# Mutational analysis of a minibinder against a Clostridia GST N-terminal domain protein

The target was a GST N-terminal domain-containing protein from Clostridia bacterium.

Target sequence: MLKLYGTTACPSCRRVLEFARKHNIEVEEKDISTDEQSVKEVLEIGGKRQVPLLVDESANISMYESEEIIDYLKQKYVKEDSLLD

Starting binder sequence: GPLPLITITRERRRDRDRRRGRRRSYYYRVRLRDGRSYRIAPRTFRLLLALGATAETIIEIAKRAAQ

All structures and outcomes below are computed predictions, and none was measured in a laboratory.

## 1. p.Arg46Tyr/p.Ala55Met

In the starting binder, Arg46 of the first helix formed a salt bridge with target Asp71. Ala55, in the second helix, made a backbone hydrogen bond with target Ala59 and lay against Asn60.

The predicted effect was negative. Tyr46 reached target Tyr72 and Gln75 but could not supply the charge pair, and Met55 only grazed Ala59. Either loss may have contributed.

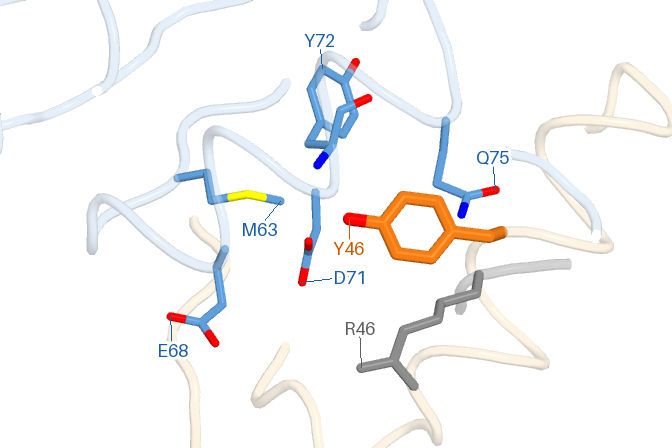
p.Arg46Tyr near target Asp71, Tyr72 and Gln75, with the old side chain gray, the new one orange and target residues blue. These views use one predicted model apiece and draw its polar contacts as dashes; only those that persist from model to model count as bonds in the text.

## 2. p.Pro4Ile/p.Leu5Ser/p.Thr54Trp/p.Ala55Phe

In the binder's N-terminal loop, Pro4 contacted target Ile45, Val55, Ile61 and Ser62, while Leu5 bonded through its backbone to Asn60. Binder Thr54, between the helices, and Ala55 both met target Ala59.

The calculation strongly disfavored this mutant and found no reliable binding pose. Two aromatic side chains may have crowded target Ala59, although the N-terminal changes could also have been responsible.

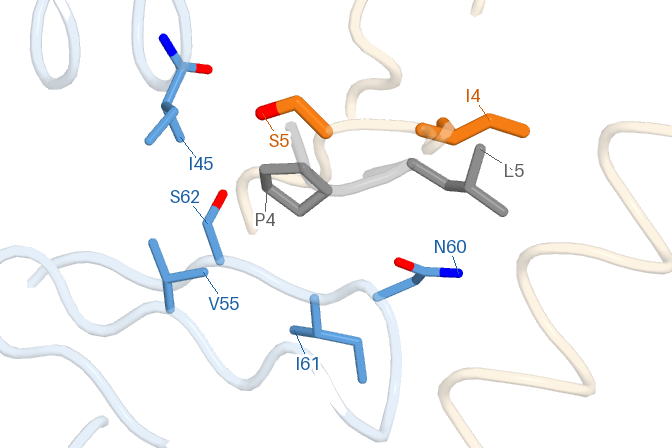
p.Pro4Ile/p.Leu5Ser, laid onto the incumbent's pose, near target Ile45, Asn60, Ile61 and Ser62.

## 3. p.Leu3Pro/p.Thr7His

Binder Leu3 touched target Glu44. Thr7, on the binder's first strand, hydrogen-bonded to target Ser62 and rested on Tyr64.

Predicted binding was improved, and this mutant became the incumbent. Pro3 retained the Glu44 contact. His7 kept the hydrogen bond and spread across target Gly46, Ser62, Met63 and Tyr64. Its polar ring plausibly covered more surface than threonine could, though Pro3 may have shared in the gain.

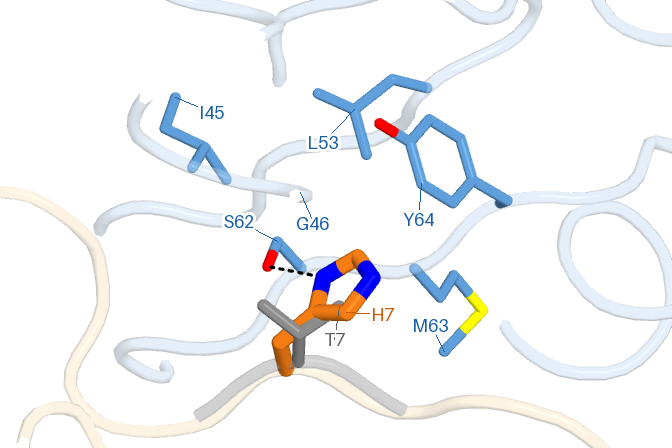
p.Thr7His near target Gly46, Ser62, Met63 and Tyr64.

## 4. p.Leu49Ile/p.Ile58Lys

Leu49, in the binder's first helix, sat against target Tyr72 and Gln75. Ile58, in the second, brushed target Ile61.

This pair was predicted to be harmful. Ile49 kept both partners and Lys58 bonded to the backbone of target Ala59, but binder Leu5 lost its backbone pairing with Asn60 and binder Tyr28 left Glu68. A charge beside nonpolar target Ile61 may have disturbed the fit.

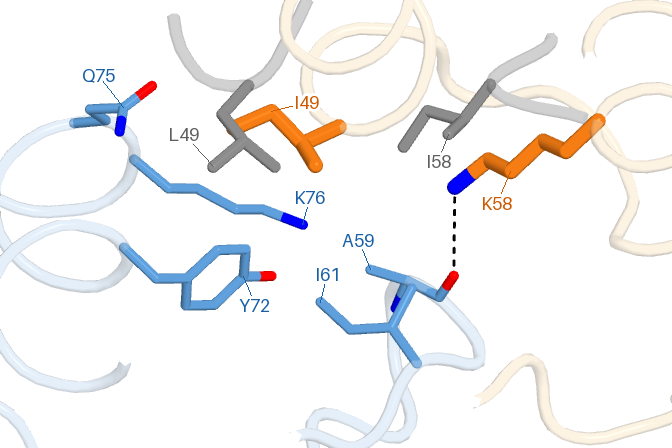
p.Leu49Ile/p.Ile58Lys near target Ala59, Ile61, Tyr72 and Gln75.

## 5. p.Pro3His/p.Leu5Glu/p.Ile8Leu/p.Arg46Met

Binder Pro3 and Leu5 contacted target Glu44 and Asn60, respectively. Ile8, on the first strand, paired with the backbone of target Ser62 and covered Met63. Binder Arg46 bridged to target Asp71 and touched Gln75.

Predicted binding was reduced. His3 added a contact with target Ile45, Glu5 added a hydrogen bond to Asn60, and Leu8 kept its partners. Met46 retained only Gln75, making the missing salt bridge a plausible cause, along with binder Phe45 losing target Met63.

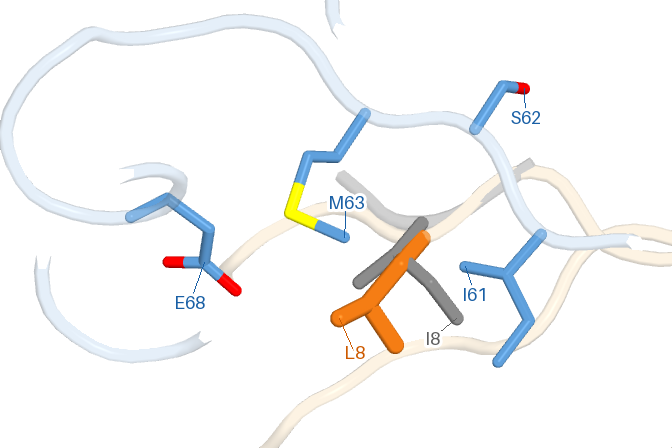
p.Ile8Leu near target Ile61, Ser62 and Met63.

## 6. p.Leu5His/p.Ile6Val

Binder Leu5 lay on target Asn60 and bonded to it through the backbone. Ile6, on the first strand, paired with the backbones of target Asn60 and Ser62 and contacted Ile61.

The calculation favored the mutant, which replaced the incumbent. His5 hydrogen-bonded to the Asn60 backbone and to Ser62, while Val6 preserved the strand pairing and the Ile61 contact. Binder Ala55 also regained its backbone bond to target Ala59. Histidine probably suited these polar neighbors, and β-branched valine suits a strand, but their effects were not separated.

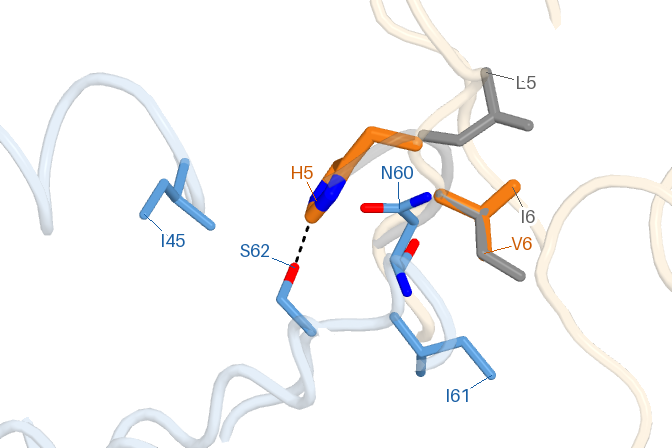
p.Leu5His/p.Ile6Val near target Asn60, Ile61 and Ser62.

## 7. p.Thr54Asn/p.Ala55Gln

Binder Thr54 rested on target Ala59, while Ala55 bonded to that residue's backbone and touched Asn60.

The predicted effect was strongly negative, with no dependable pose. Backbone bonding requires a close approach, which the longer Gln55 may have obstructed. A contribution from Asn54 could not be excluded.

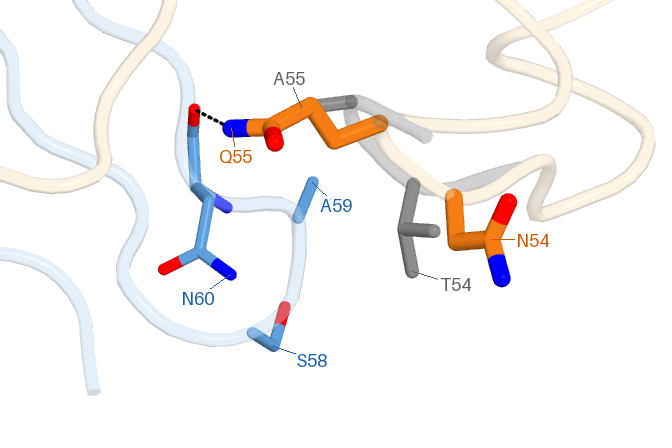
p.Thr54Asn/p.Ala55Gln near target Ser58, Ala59 and Asn60.

## 8. p.Ile8Glu/p.Tyr28Arg/p.Arg46Tyr/p.Leu49Ile

Binder Ile8 covered target Met63, and Tyr28, on the second strand, hydrogen-bonded to Glu68. Binder Arg46 paired with target Asp71, and Leu49 met Tyr72 and Gln75.

Predicted binding was sharply reduced, and the binder could not be placed with confidence. Putting a carboxylate against nonpolar target Met63 and removing the Asp71 salt bridge were both likely liabilities.

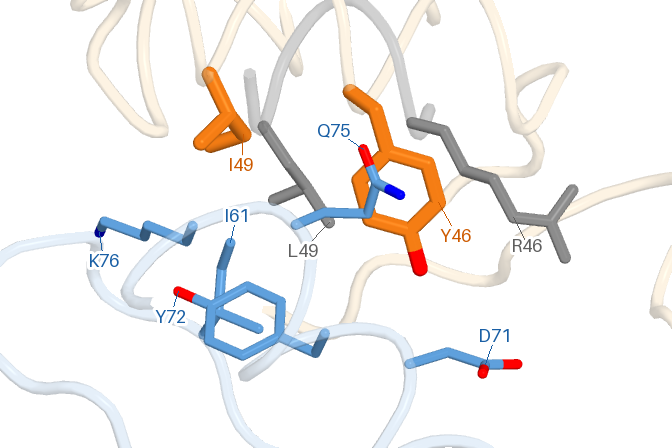
p.Arg46Tyr/p.Leu49Ile near target Asp71, Tyr72, Gln75 and Lys76.

## 9. p.Phe45Glu/p.Leu49Phe

On the binder's first helix, Phe45 contacted target Met63, and Leu49 contacted Tyr72 and Gln75.

The mutant was disfavored by the calculation. Glu45 found no stable partner, while Phe49 touched target Met63 and Tyr72 but not Gln75. Binder Ile8 shifted from target Met63 to Ile61. The new ring apparently did not make up for the hydrophobic cover lost around Met63.

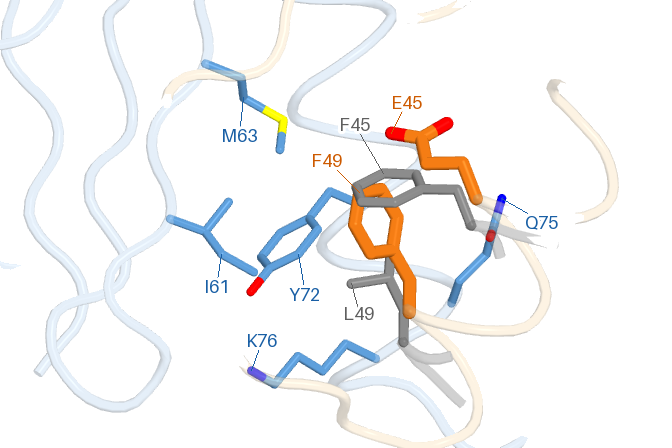
p.Phe45Glu/p.Leu49Phe near target Met63, Tyr72 and Gln75.

## 10. p.Val6Asn/p.His7Trp/p.Leu49Gln/p.Thr54Ile

Binder Val6 and His7 ran along target Asn60 to Tyr64, both bonding to Ser62. Binder Leu49 touched target Tyr72 and Gln75, and Thr54 touched Ala59.

This combination was predicted to be very harmful, and no credible pose emerged. Two nonpolar contact residues had become polar, and tryptophan may have been too bulky at position 7. No single cause could be identified.

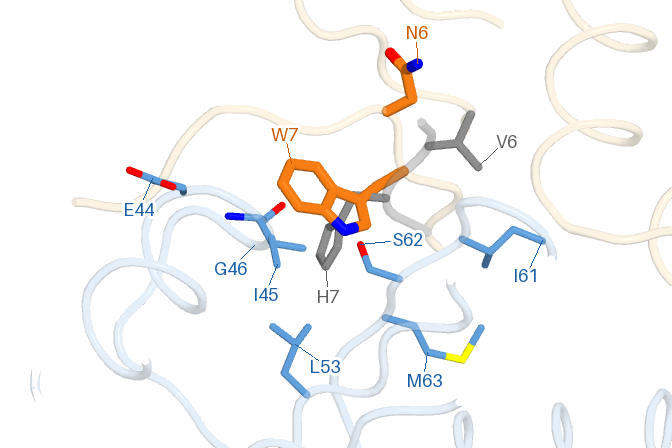
p.Val6Asn/p.His7Trp, laid onto the incumbent's pose, near target Gly46, Ile61, Ser62 and Met63.

## 11. p.His5Asn/p.Val6Leu/p.Phe45Trp/p.Leu49Gln

Binder His5 and Val6 both bonded to target Asn60 and Ser62. Binder Phe45 lay on target Met63, and Leu49 on Tyr72 and Gln75.

The calculation heavily disfavored the mutant. The binder adopted a different pose, in which Asn5 and Leu6 had no lasting target contacts, Trp45 met target Ile61, and Gln49 skimmed Ala59 and Asn60. Altering the strand and helix contacts together probably left too little to hold the original arrangement.

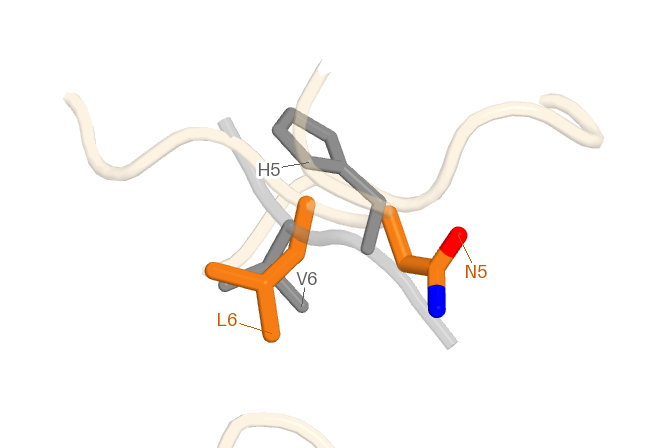
p.His5Asn/p.Val6Leu, with the old binder laid onto the new pose and no target residue near enough to draw.

## 12. p.Pro42Ile/p.Leu49Ile/p.Thr54Asp/p.Ile61Ala

The binder's helical residues Pro42 and Ile61 had no persistent target contacts. Its Leu49 touched target Tyr72 and Gln75, and its Thr54 touched Ala59.

The predicted effect was positive, and all four mutations entered the incumbent. Ile49 additionally reached target Lys76, Asp54 stayed on Ala59, and binder Phe45 gained Tyr72. Binder Ile42 and Ala61 remained out of contact. Broader packing on the target helix may have helped, but Ile49 had also appeared in two disfavored mutants, and effects within the binder's fold were possible.

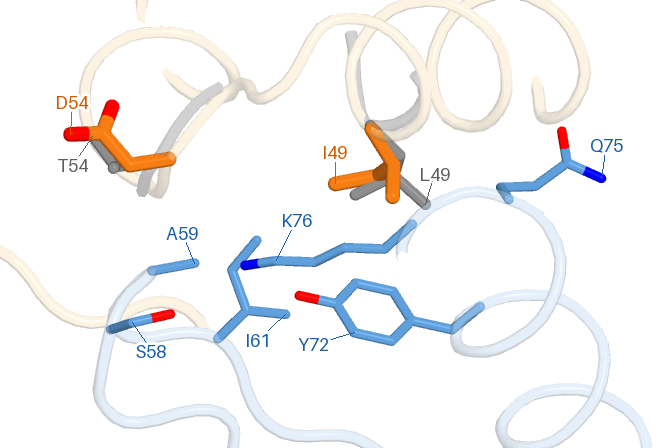
p.Leu49Ile/p.Thr54Asp near target Ala59, Tyr72, Gln75 and Lys76.

## 13. p.Ile8His/p.Phe45Tyr

Binder Ile8 and Phe45 shared target Met63. Ile8 also paired with the Ser62 backbone, and Phe45 touched Tyr72.

Predicted binding was reduced. His8 kept its contacts, but Tyr45 retained only Tyr72. Both mutations added polarity around target Met63, which seemed to prefer nonpolar neighbors.

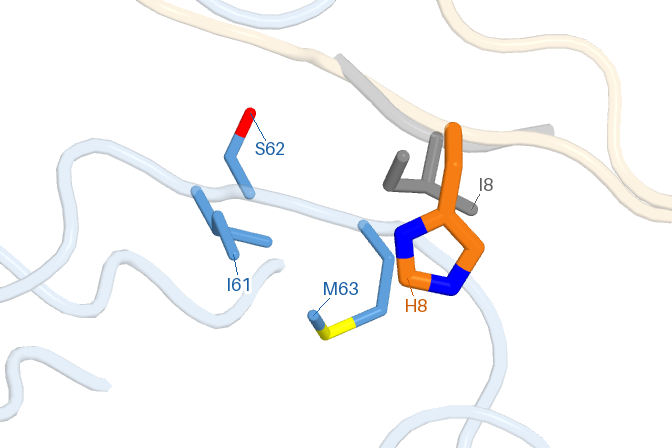
p.Ile8His near target Ile61, Ser62 and Met63.

## 14. p.His7Tyr/p.Tyr28Arg

Binder His7 hydrogen-bonded to target Ser62 and contacted Gly46, Met63 and Tyr64. Binder Tyr28 bonded to target Glu68.

The pair was predicted to be severely harmful. Tyr7 turned toward target Ile45 and Gly46, abandoning Ser62 through Tyr64, and binder Phe45 lost Met63. New salt bridges, from binder Arg28 to target Glu68 and binder Arg10 to target Glu67, did not compensate. As with tryptophan, the larger ring may not have fitted along the target strand.

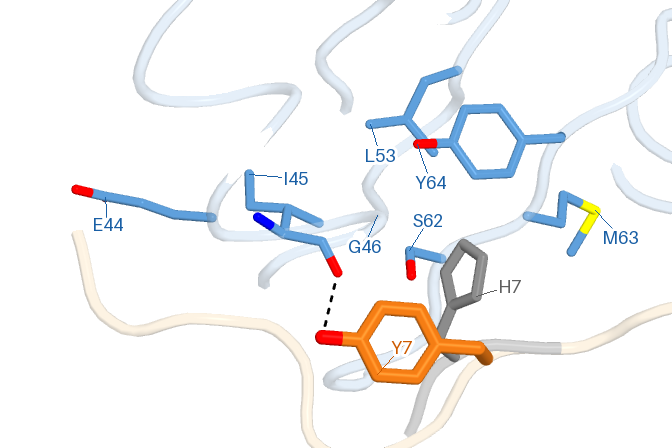
p.His7Tyr near target Ile45, Gly46, Ser62 and Tyr64.

## 15. p.Asp17Glu/p.Leu47Arg

Neither Asp17, in a binder loop, nor Leu47, in the first helix, had a regular target partner.

These mutations were predicted to be harmless, with no clear gain, and the incumbent was retained. Neither new side chain engaged the target, which probably explained the tolerance.

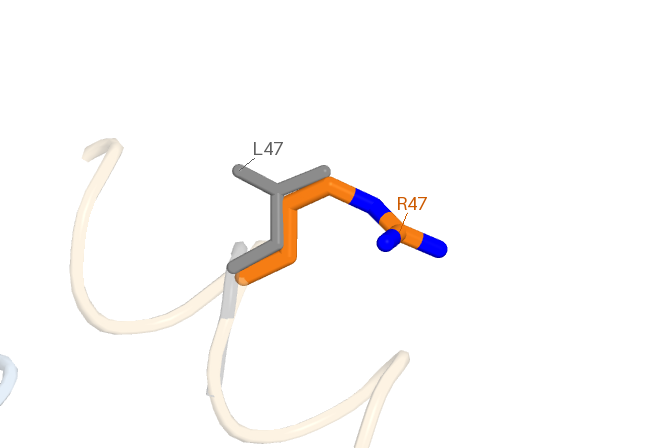
p.Leu47Arg, with no target residue close enough to be shown.

## 16. p.Ala50Gln/p.Ala55Val

Ala50, in the binder's first helix, lightly touched target Gln75. Binder Ala55 bonded to the backbone of target Ala59 and lay against Asn60.

The predicted effect was negative. Gln50 gained a hydrogen bond to Gln75, but Val55 lost the backbone bond and binder Asp54 left Ala59. Even valine appeared too large for this close approach.

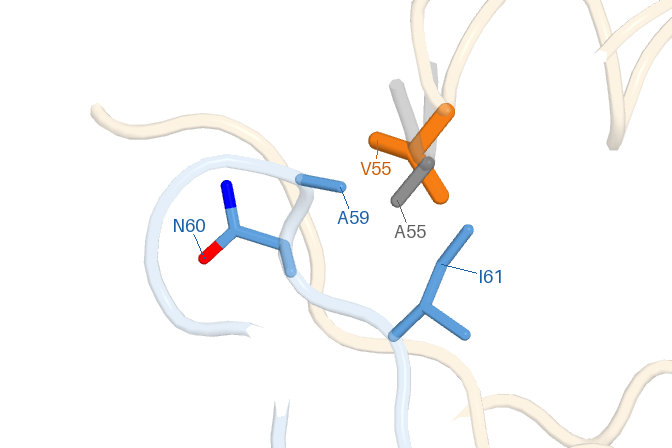
p.Ala55Val near target Ala59, Asn60 and Ile61.

## Final design and target preferences

The best design was mutant 12, which also carried the mutations from mutants 3 and 6. Its predicted binding was far better than that of the starting binder, and its interface was modelled with confidence.

Final binder sequence: GPPPHVHITRERRRDRDRRRGRRRSYYYRVRLRDGRSYRIAIRTFRLLIALGADAETIIEAAKRAAQ

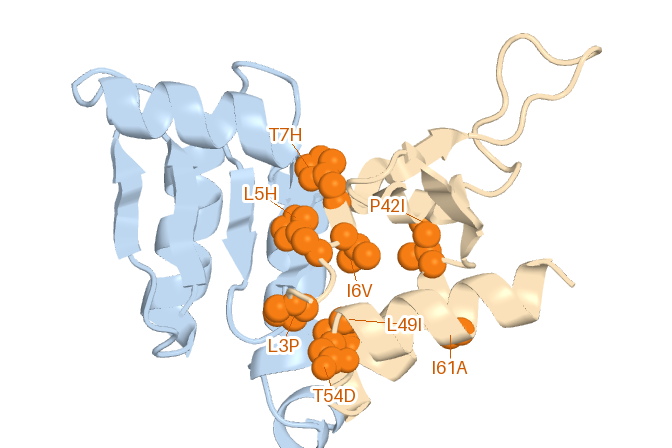
The final complex, with the target pale blue, the binder pale orange and side chains that differ from the start as orange spheres.

Because mutations were always combined, the preferences at individual positions were inferred. The predictions favored a binder strand paired with the backbone of target Asn60 and Ser62. Along it, they favored histidines at binder positions 5 and 7 to bond with Ser62, and β-branched, nonpolar residues at 6 and 8 to cover target Ile61 and Met63.

The favored design placed nonpolar Phe45 and Ile49 over target Met63, Tyr72, Gln75 and Lys76. Its Arg46 and Arg10 formed salt bridges with target Asp71 and Glu68, respectively, and its Tyr28 hydrogen-bonded to Glu68. Beside target Ala59, aspartate was accepted at binder position 54, while small Ala55 kept the backbones close.

The predictions disfavored mutants that enlarged binder position 55, put tyrosine or tryptophan at 7, added polarity at 8, 45 or 49, or removed the positive charge at 46. New hydrogen bonds and salt bridges did not rescue mutants that gave up these core contacts.